# Reading a nanobody interface, side chain by side chain

The target was an HTH hxlR-type domain-containing protein from Acetobacter: MPELPAAYRTAPFDEHCAPRRLLRLFNGKWTTMVLHTLHLLGGSSRPGHLLRSIPDLSKKMMTQTLRELERAGLIARTVQQIMPPVVEYSLTEMGQKFIEPIEMLYHWGIEHADLLDRVTAAQHAAKAAMKDQPESITEEC

The starting binder was a nanobody (VHH): QLQLVESGGGLVQAGGSMRLSCAASRNINIYYMGWHRQAPGKQRELVAKILYSFTSYADSVKGRFTISRDNTKNTVYLQMNSLKVEDTAVYYCAAVHIFTGETYWGQGTQVTVSS

The predicted pose of the binder on its target:
């Protein structure tokens, strides 16, 4: 069997390493989509336009995601007008740096859609088999 | 919905150059853009495609053709250099929505390479 390169075996692979911190950031369901959608809209957007641009995004989840991204310094909130209130969110210089890895992942996913369909099918089959367990409660979707 | 209009085709001598343009009726940021071609009696084939900064080319055109996009003009280009008689075809612009997969085609533009 092939072995991992020595660097991989000796590098700490724990929750604090940079690769895991990146993956953790991207693990949020809406994090990458909100960042990328802001980029696609020209770098900034009002919340209403952002909400309409992302399929299945709820206002609650958008608000939570925007708050988390703002706290992380990846987006900035600007009050354009007080009466009536007009708010825009924009990518910061730091947030902009994440667009490249997001686009690399999205491009790879689009190019490998058939593979991802097979993965999804296998996951659904495994989930259906788990529903045959005596203690299982009907799984909510 | 999304309309694509190709232009720039015509007659060119072998070894020459030509640039095709595809103007979109809306912002193209969310589309995987591409050029296909169909030679007489042949099936339509992918020539080049572009998403973000990623480009891909058919082997038959690598090194001679360059795809590019200008999102501010909602336009995709195909720069064709060192043209050969076998490049003669109708060239079609295509757009694939990156979220839904919905595909749109232009009407096509004729490119004829004479010897």

The site lay mainly on target helices, around M33 to L40 and E103 to E111, and all three of the nanobody's CDR loops reached it. Residues are numbered sequentially along each chain, without an antibody numbering scheme. Every structure and outcome here was computed, and none was confirmed by experiment.

Each variant carried one mutation in the binder and was compared with the baseline, meaning the best design up to that point.

## CDR1 and CDR2 along the target's H36–L40 stretch

Relative to the starting baseline, N29V weakened the predicted association with the target. Binder N29 had made a hydrogen bond to the backbone of target L40, which a valine side chain cannot do. The variant could not be placed reliably, however, so the cause remained uncertain, and N29 stayed.

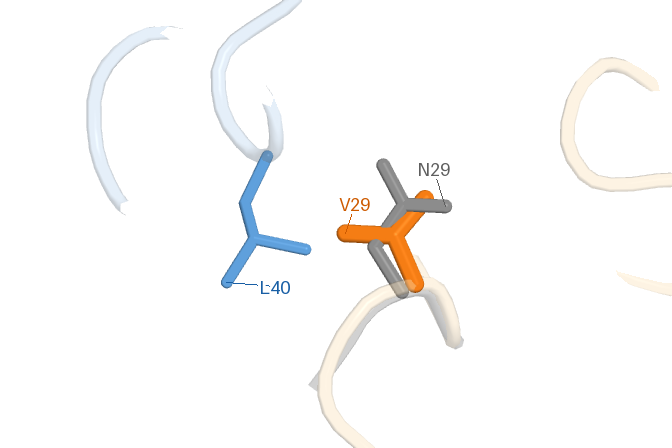
N29V near target L40, with the variant laid onto the earlier design's pose, the old side chain in gray, the new one in orange and the target in blue. Dashes in these pictures mark polar contacts in a single prediction; the text goes by what most predictions agree on, which may be fewer bonds.

Y52Q yielded a binder predicted to grip the target far less firmly. The tyrosine had rested against target H36 and E103, and glutamine probably could not replace its broad ring. This variant also lacked a trustworthy pose and was set aside.

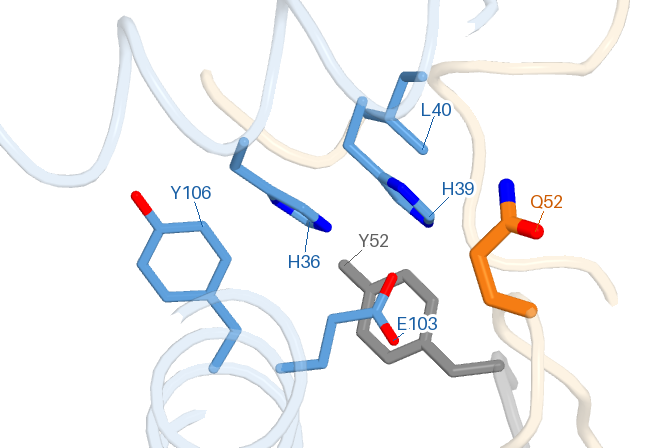
Y52Q with target H36, H39, L40, E103 and Y106.

I30F made predicted binding stronger. Isoleucine had only grazed target L40, whereas phenylalanine lay against target T37, L40, L41 and S53, suggesting that the larger ring covered a partly hydrophobic patch beyond isoleucine's reach. Binder F99 also gained contact with target P55, although binder Y32 lost its hydrogen bond to target H107 and binder I98 left target I110. I30F entered the baseline.

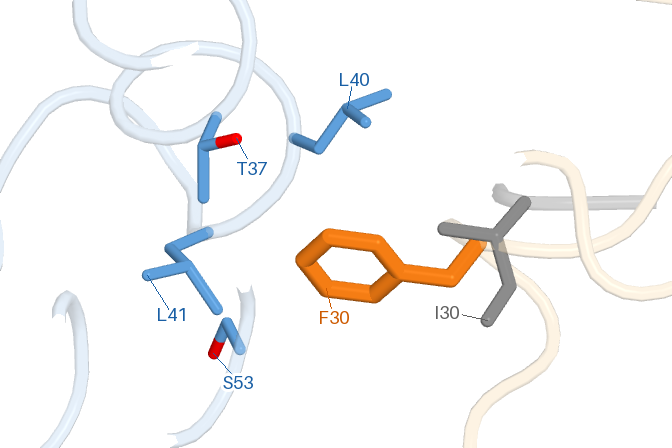
I30F with target T37, L40, L41 and S53.

## The aromatic residues around target T37

F99Y strengthened the modelled association and was carried forward alongside I30F. The ring kept its contacts with target M33 and P55, and the new hydroxyl formed a hydrogen bond to target T37. Adding a polar partner without sacrificing packing plausibly explained the gain. Elsewhere, binder Y52 acquired a hydrogen bond to target H36, while binder F54 lost a contact with target E103.

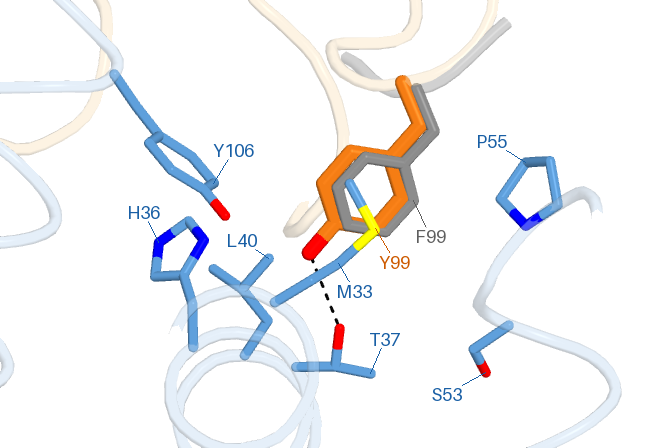
F99Y with nearby target residues, including M33, T37 and P55.

F30Y gave a binder expected to hold the target much less firmly than the baseline did. The tyrosine formed a hydrogen bond to target S53 and still touched target L40 and L41, but contact with target T37 disappeared, as did the bond from binder Y52 to target H36. The hydroxyl may have crowded the patch or been costly to remove from water, a cost that a new hydrogen bond does not always repay.

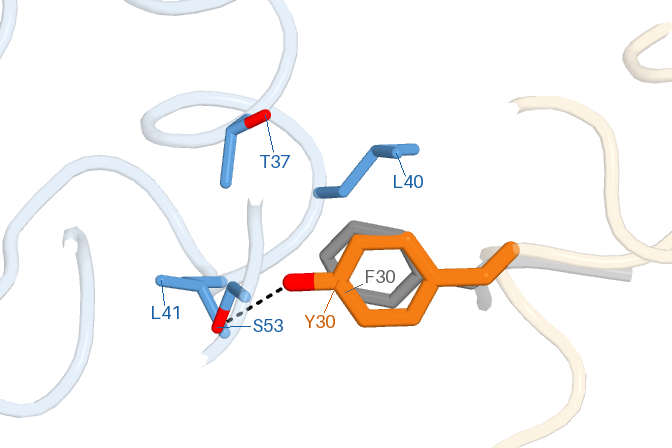
F30Y with target T37, L40, L41 and S53.

## Polar contacts at target H36, T37 and L40

Y52K made computed binding far weaker. Lysine gave up the tyrosine's hydrogen bond to target H36 and its packing against target H36 and E103, touching target H39 instead. Other contacts shifted too: binder S56 replaced binder Y32 as a hydrogen-bond partner of target E111, and binder L51 left target H107. A flexible, charged chain seemed a poor substitute for the ring.

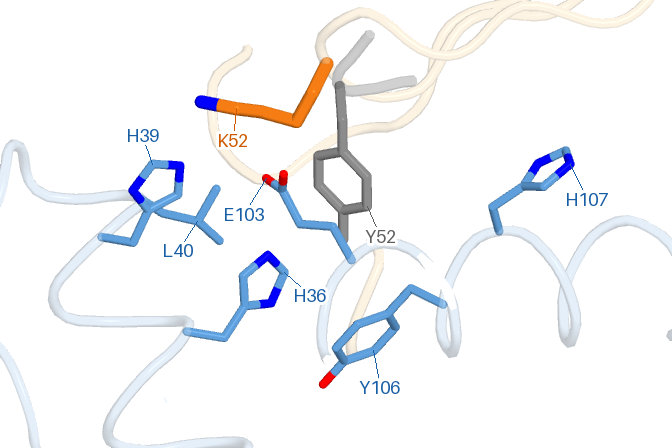
Y52K with nearby target residues, including H36, H39 and E103.

N29V, now tested on the baseline carrying I30F/F99Y, left the predicted association essentially unchanged. Valine traded the hydrogen bond to the backbone of target L40 for packing against that residue, and binder Y99 picked up target Y106. N29 was retained. The same mutation had hurt the starting design, so the improved interface may have depended less on this bond.

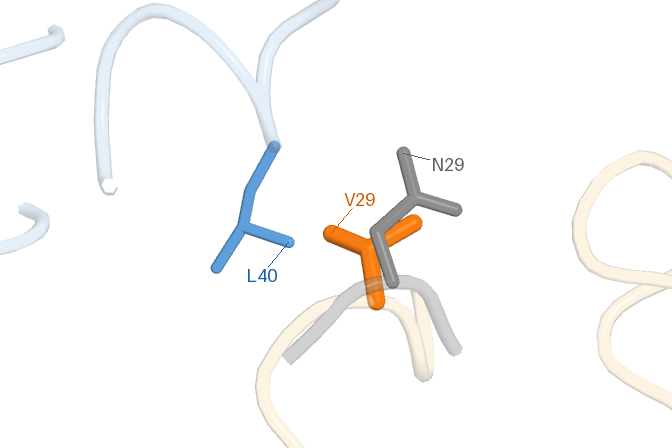
N29V beside target L40.

Y52F yielded a binder with a looser predicted grip. Phenylalanine preserved the packing against target H36 and E103 and added target Y106, but it could not hydrogen-bond to H36. Binder Y32 also lost its bond to target E111. The setback was smaller than with lysine, suggesting that the ring supplied much of this position's value and the hydroxyl added something more.

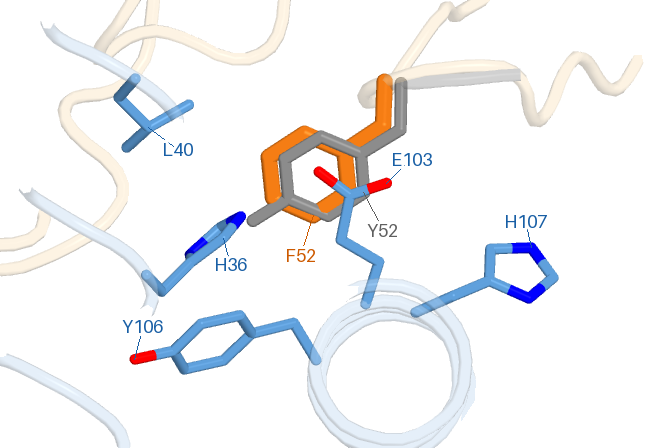
Y52F with target H36, L40, E103, Y106 and H107.

Y52R made modelled binding much weaker. Arginine formed a salt bridge with target E103, hydrogen-bonded to target H39 and touched target L40, yet it abandoned target H36. The bond between binder Y32 and target E111 was also lost. As with lysine, complementing a nearby negative charge apparently could not make up for removing the ring beside H36, and Y52 remained in place.

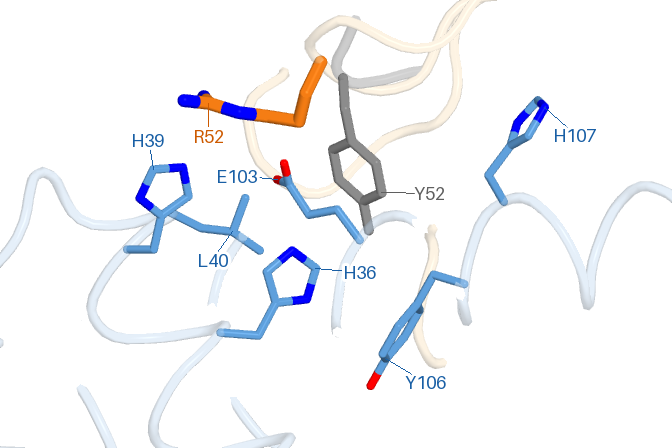
Y52R with nearby target residues, including H36, H39, L40 and E103.

Relative to the baseline, Y99I sharply weakened the predicted association. Isoleucine still reached target M33 and P55, but the hydrogen bond to target T37 vanished, along with the one from binder Y52 to target H36. Hydrophobic contact alone seemed insufficient here, although the mutation removed ring and hydroxyl together and so did not separate their contributions.

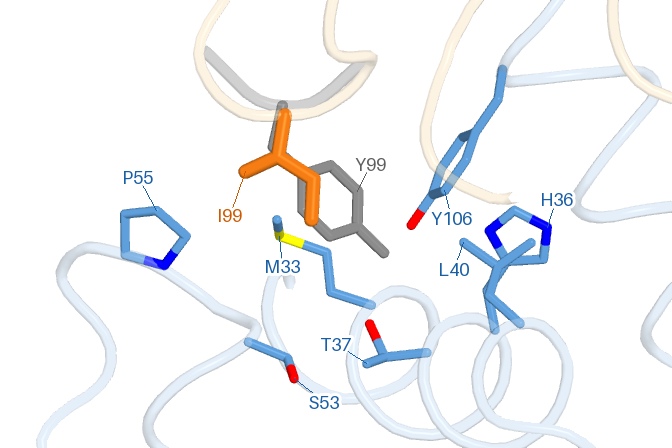
Y99I with nearby target residues, including M33, H36, T37 and P55.

## CDR2 against target H107

L51Q produced a binder expected to grip less firmly. Leucine's packing against target H107 gave way to a hydrogen bond with the same residue. Binder Y52 gained contact with target Y106, while the bonds from binder Y32 to target E111 and from binder Y52 to target H36 were lost. Nonpolar contact may have suited this spot better than an amide, which must shed water to enter an interface.

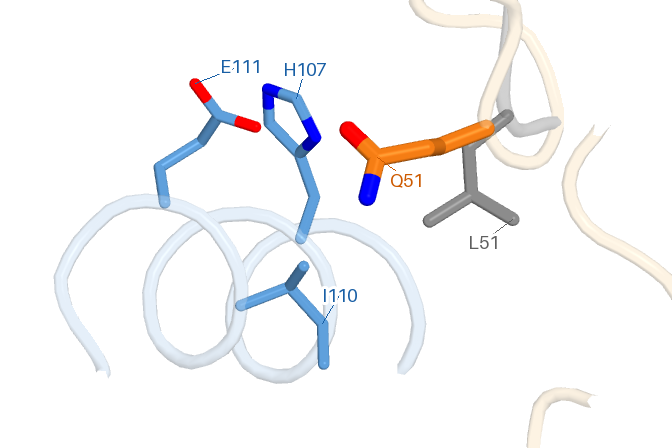
L51Q with target H107, I110 and E111.

L51I made computed binding stronger, and the baseline became I30F/L51I/F99Y. Isoleucine kept the contact with target H107 and also met target I110, perhaps because branching closer to the backbone gave a better fit against the helix. The changes elsewhere matched those of L51Q, including the lost hydrogen bonds to target E111 and H36. Those shared losses therefore could not explain the opposite outcomes, which pointed to the side chain at binder position 51 itself.

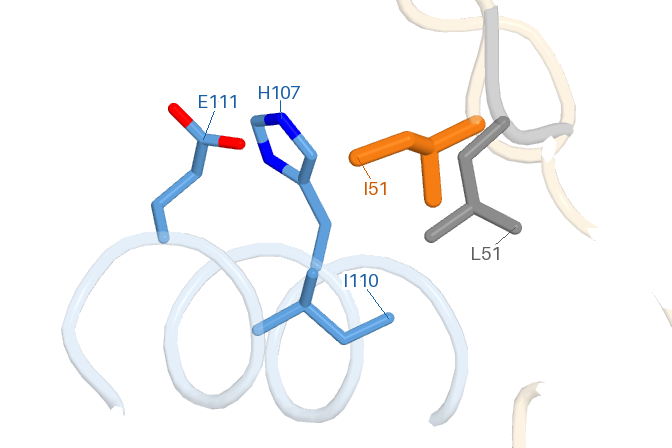
L51I with target H107, I110 and E111.

## Packing across the CDR loops

F30S greatly weakened the modelled association. Phenylalanine had spanned target T37, L40, L41 and S53, whereas serine merely brushed L40. Taken with the isoleucine and tyrosine results, this suggested that the patch favored a large ring with no polar tip.

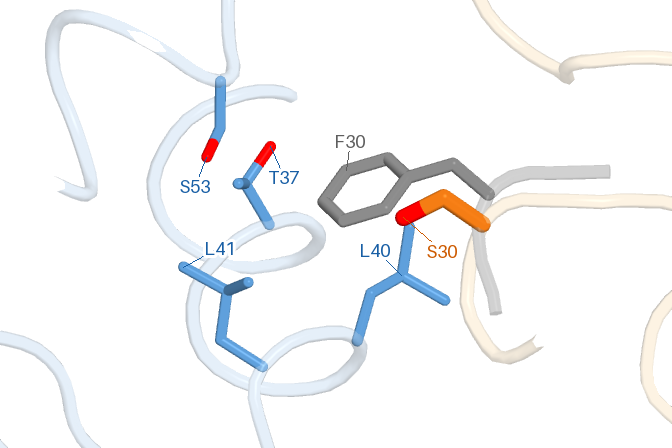
F30S with target T37, L40, L41 and S53.

F54W yielded a binder predicted to hold the target about as firmly as the baseline did. Tryptophan maintained the contacts with target M104 and H107 and extended to target E103. There appeared to be room for a larger ring, but the extra contact brought no clear benefit, so F54 stayed.

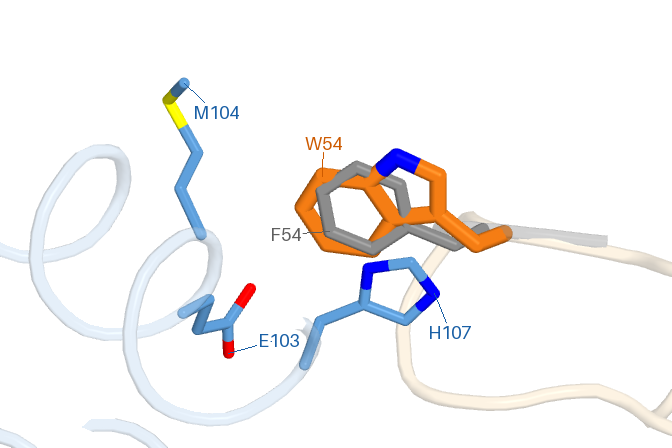
F54W with target E103, M104 and H107.

I98P made predicted binding far weaker. In the baseline, isoleucine had only skimmed target H36 and L40. Proline made no lasting contact, while binder Y99 gained one with target I54. These small changes did not explain so large a drop. Proline restricts the backbone and lacks an amide hydrogen, so it may have disturbed the CDR3 shape that presented Y99.

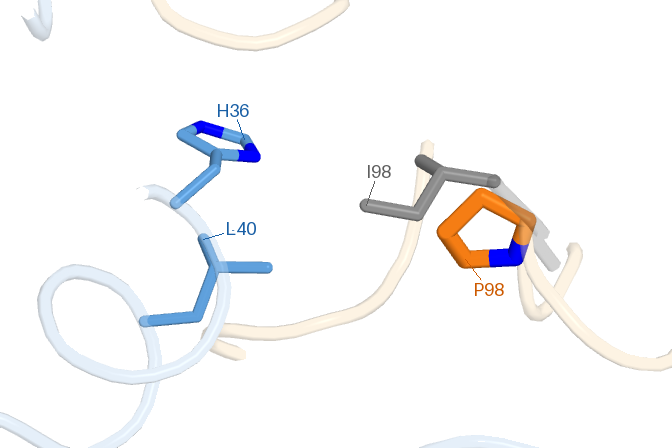
I98P with target H36 and L40.

F54P substantially weakened the computed association. The ring's contacts with target M104 and H107 disappeared, and proline found no stable partner. Binder I51 also lost target I110, while binder Y52 left target Y106, touched target L40 and regained its bond to target H36. Both the missing ring and an altered CDR2 backbone could have contributed.

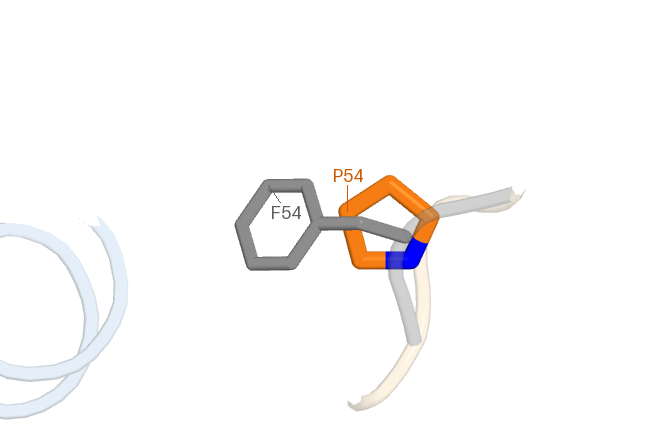
F54P with the old binder laid onto the new pose and no target residue near enough to be drawn.

## CDR2 near target I110 and E111

I51V gave a binder whose predicted grip was about the same as the baseline's, and I51 was kept. Valine touched target H107 but no longer reached target I110. That made the I110 contact an unlikely sole cause of the earlier gain from L51I. Branching at the beta carbon, which valine and isoleucine share and leucine and glutamine lack, fitted the series better.

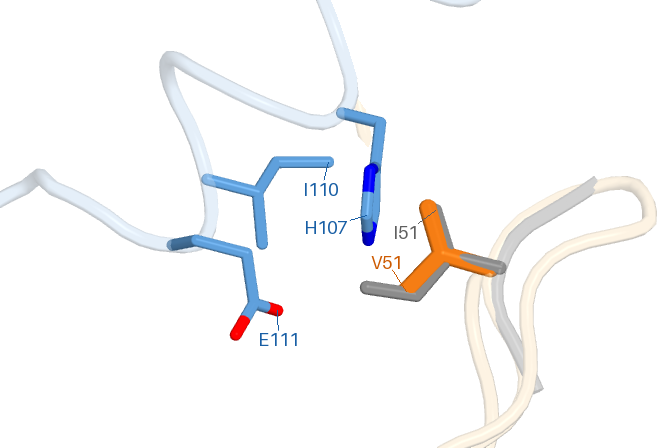
I51V with target H107, I110 and E111.

K49D made modelled binding weaker and was not adopted. Lysine had formed a salt bridge with target E111, whereas the shorter, negatively charged aspartate had no persistent target contact. Binder F54 gained contact with target E103, and binder Y99 with target S53, but these apparently did not offset the lost charge pairing.

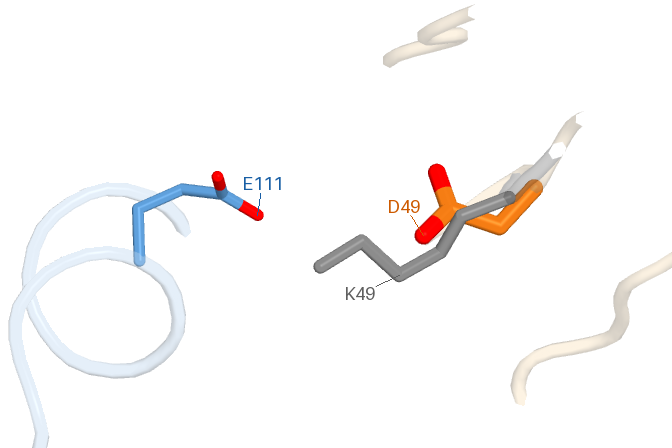
K49D beside target E111.

## The interface as a whole

The best design overall carried I30F/L51I/F99Y. It was predicted to bind far better than the start, and its interface was modelled with confidence.

Its sequence was: QLQLVESGGGLVQAGGSMRLSCAASRNINFYYMGWHRQAPGKQRELVAKIIYSFTSYADSVKGRFTISRDNTKNTVYLQMNSLKVEDTAVYYCAAVHIYTGETYWGQGTQVTVSS

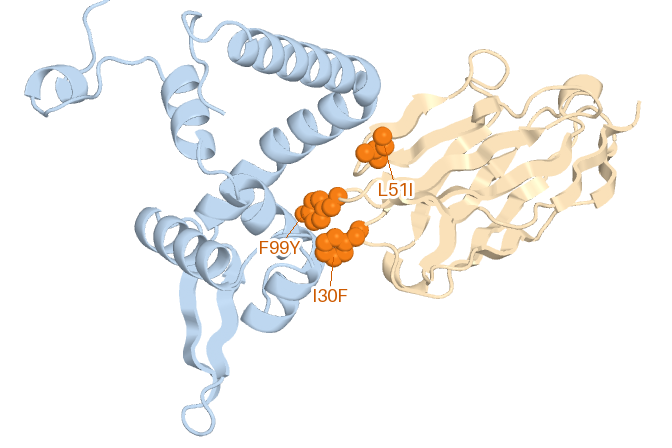
The whole final complex, with the target in pale blue, the binder in pale orange and the side chains of I30F/L51I/F99Y as orange spheres.

Against this target, the predictions favored an interface carried by aromatic side chains, each matched to its surroundings. Binder position 30 did best with phenylalanine over target T37, L40, L41 and S53. Binder position 99 did best with tyrosine, its ring against target M33 and P55 and its hydroxyl bonded to target T37. Tyrosine was also preferred at binder position 52, beside target H36, E103 and Y106, while binder position 54 accepted phenylalanine or tryptophan against target M104 and H107.

Around these rings, the predictions favored a beta-branched hydrophobic residue at binder position 51, next to target H107, and lysine at binder position 49, opposite target E111. Asparagine was the safer choice at binder position 29, although valine was tolerated once F30 and Y99 were present.

The binder changes to avoid, by the same predictions, were removing the ring at 30, 52 or 99, adding a hydroxyl at 30, placing glutamine at 51, reversing the charge at 49, and introducing proline at 54 or 98. A mutated side chain's new hydrogen bond or salt bridge came with better predicted binding only when its existing packing was preserved.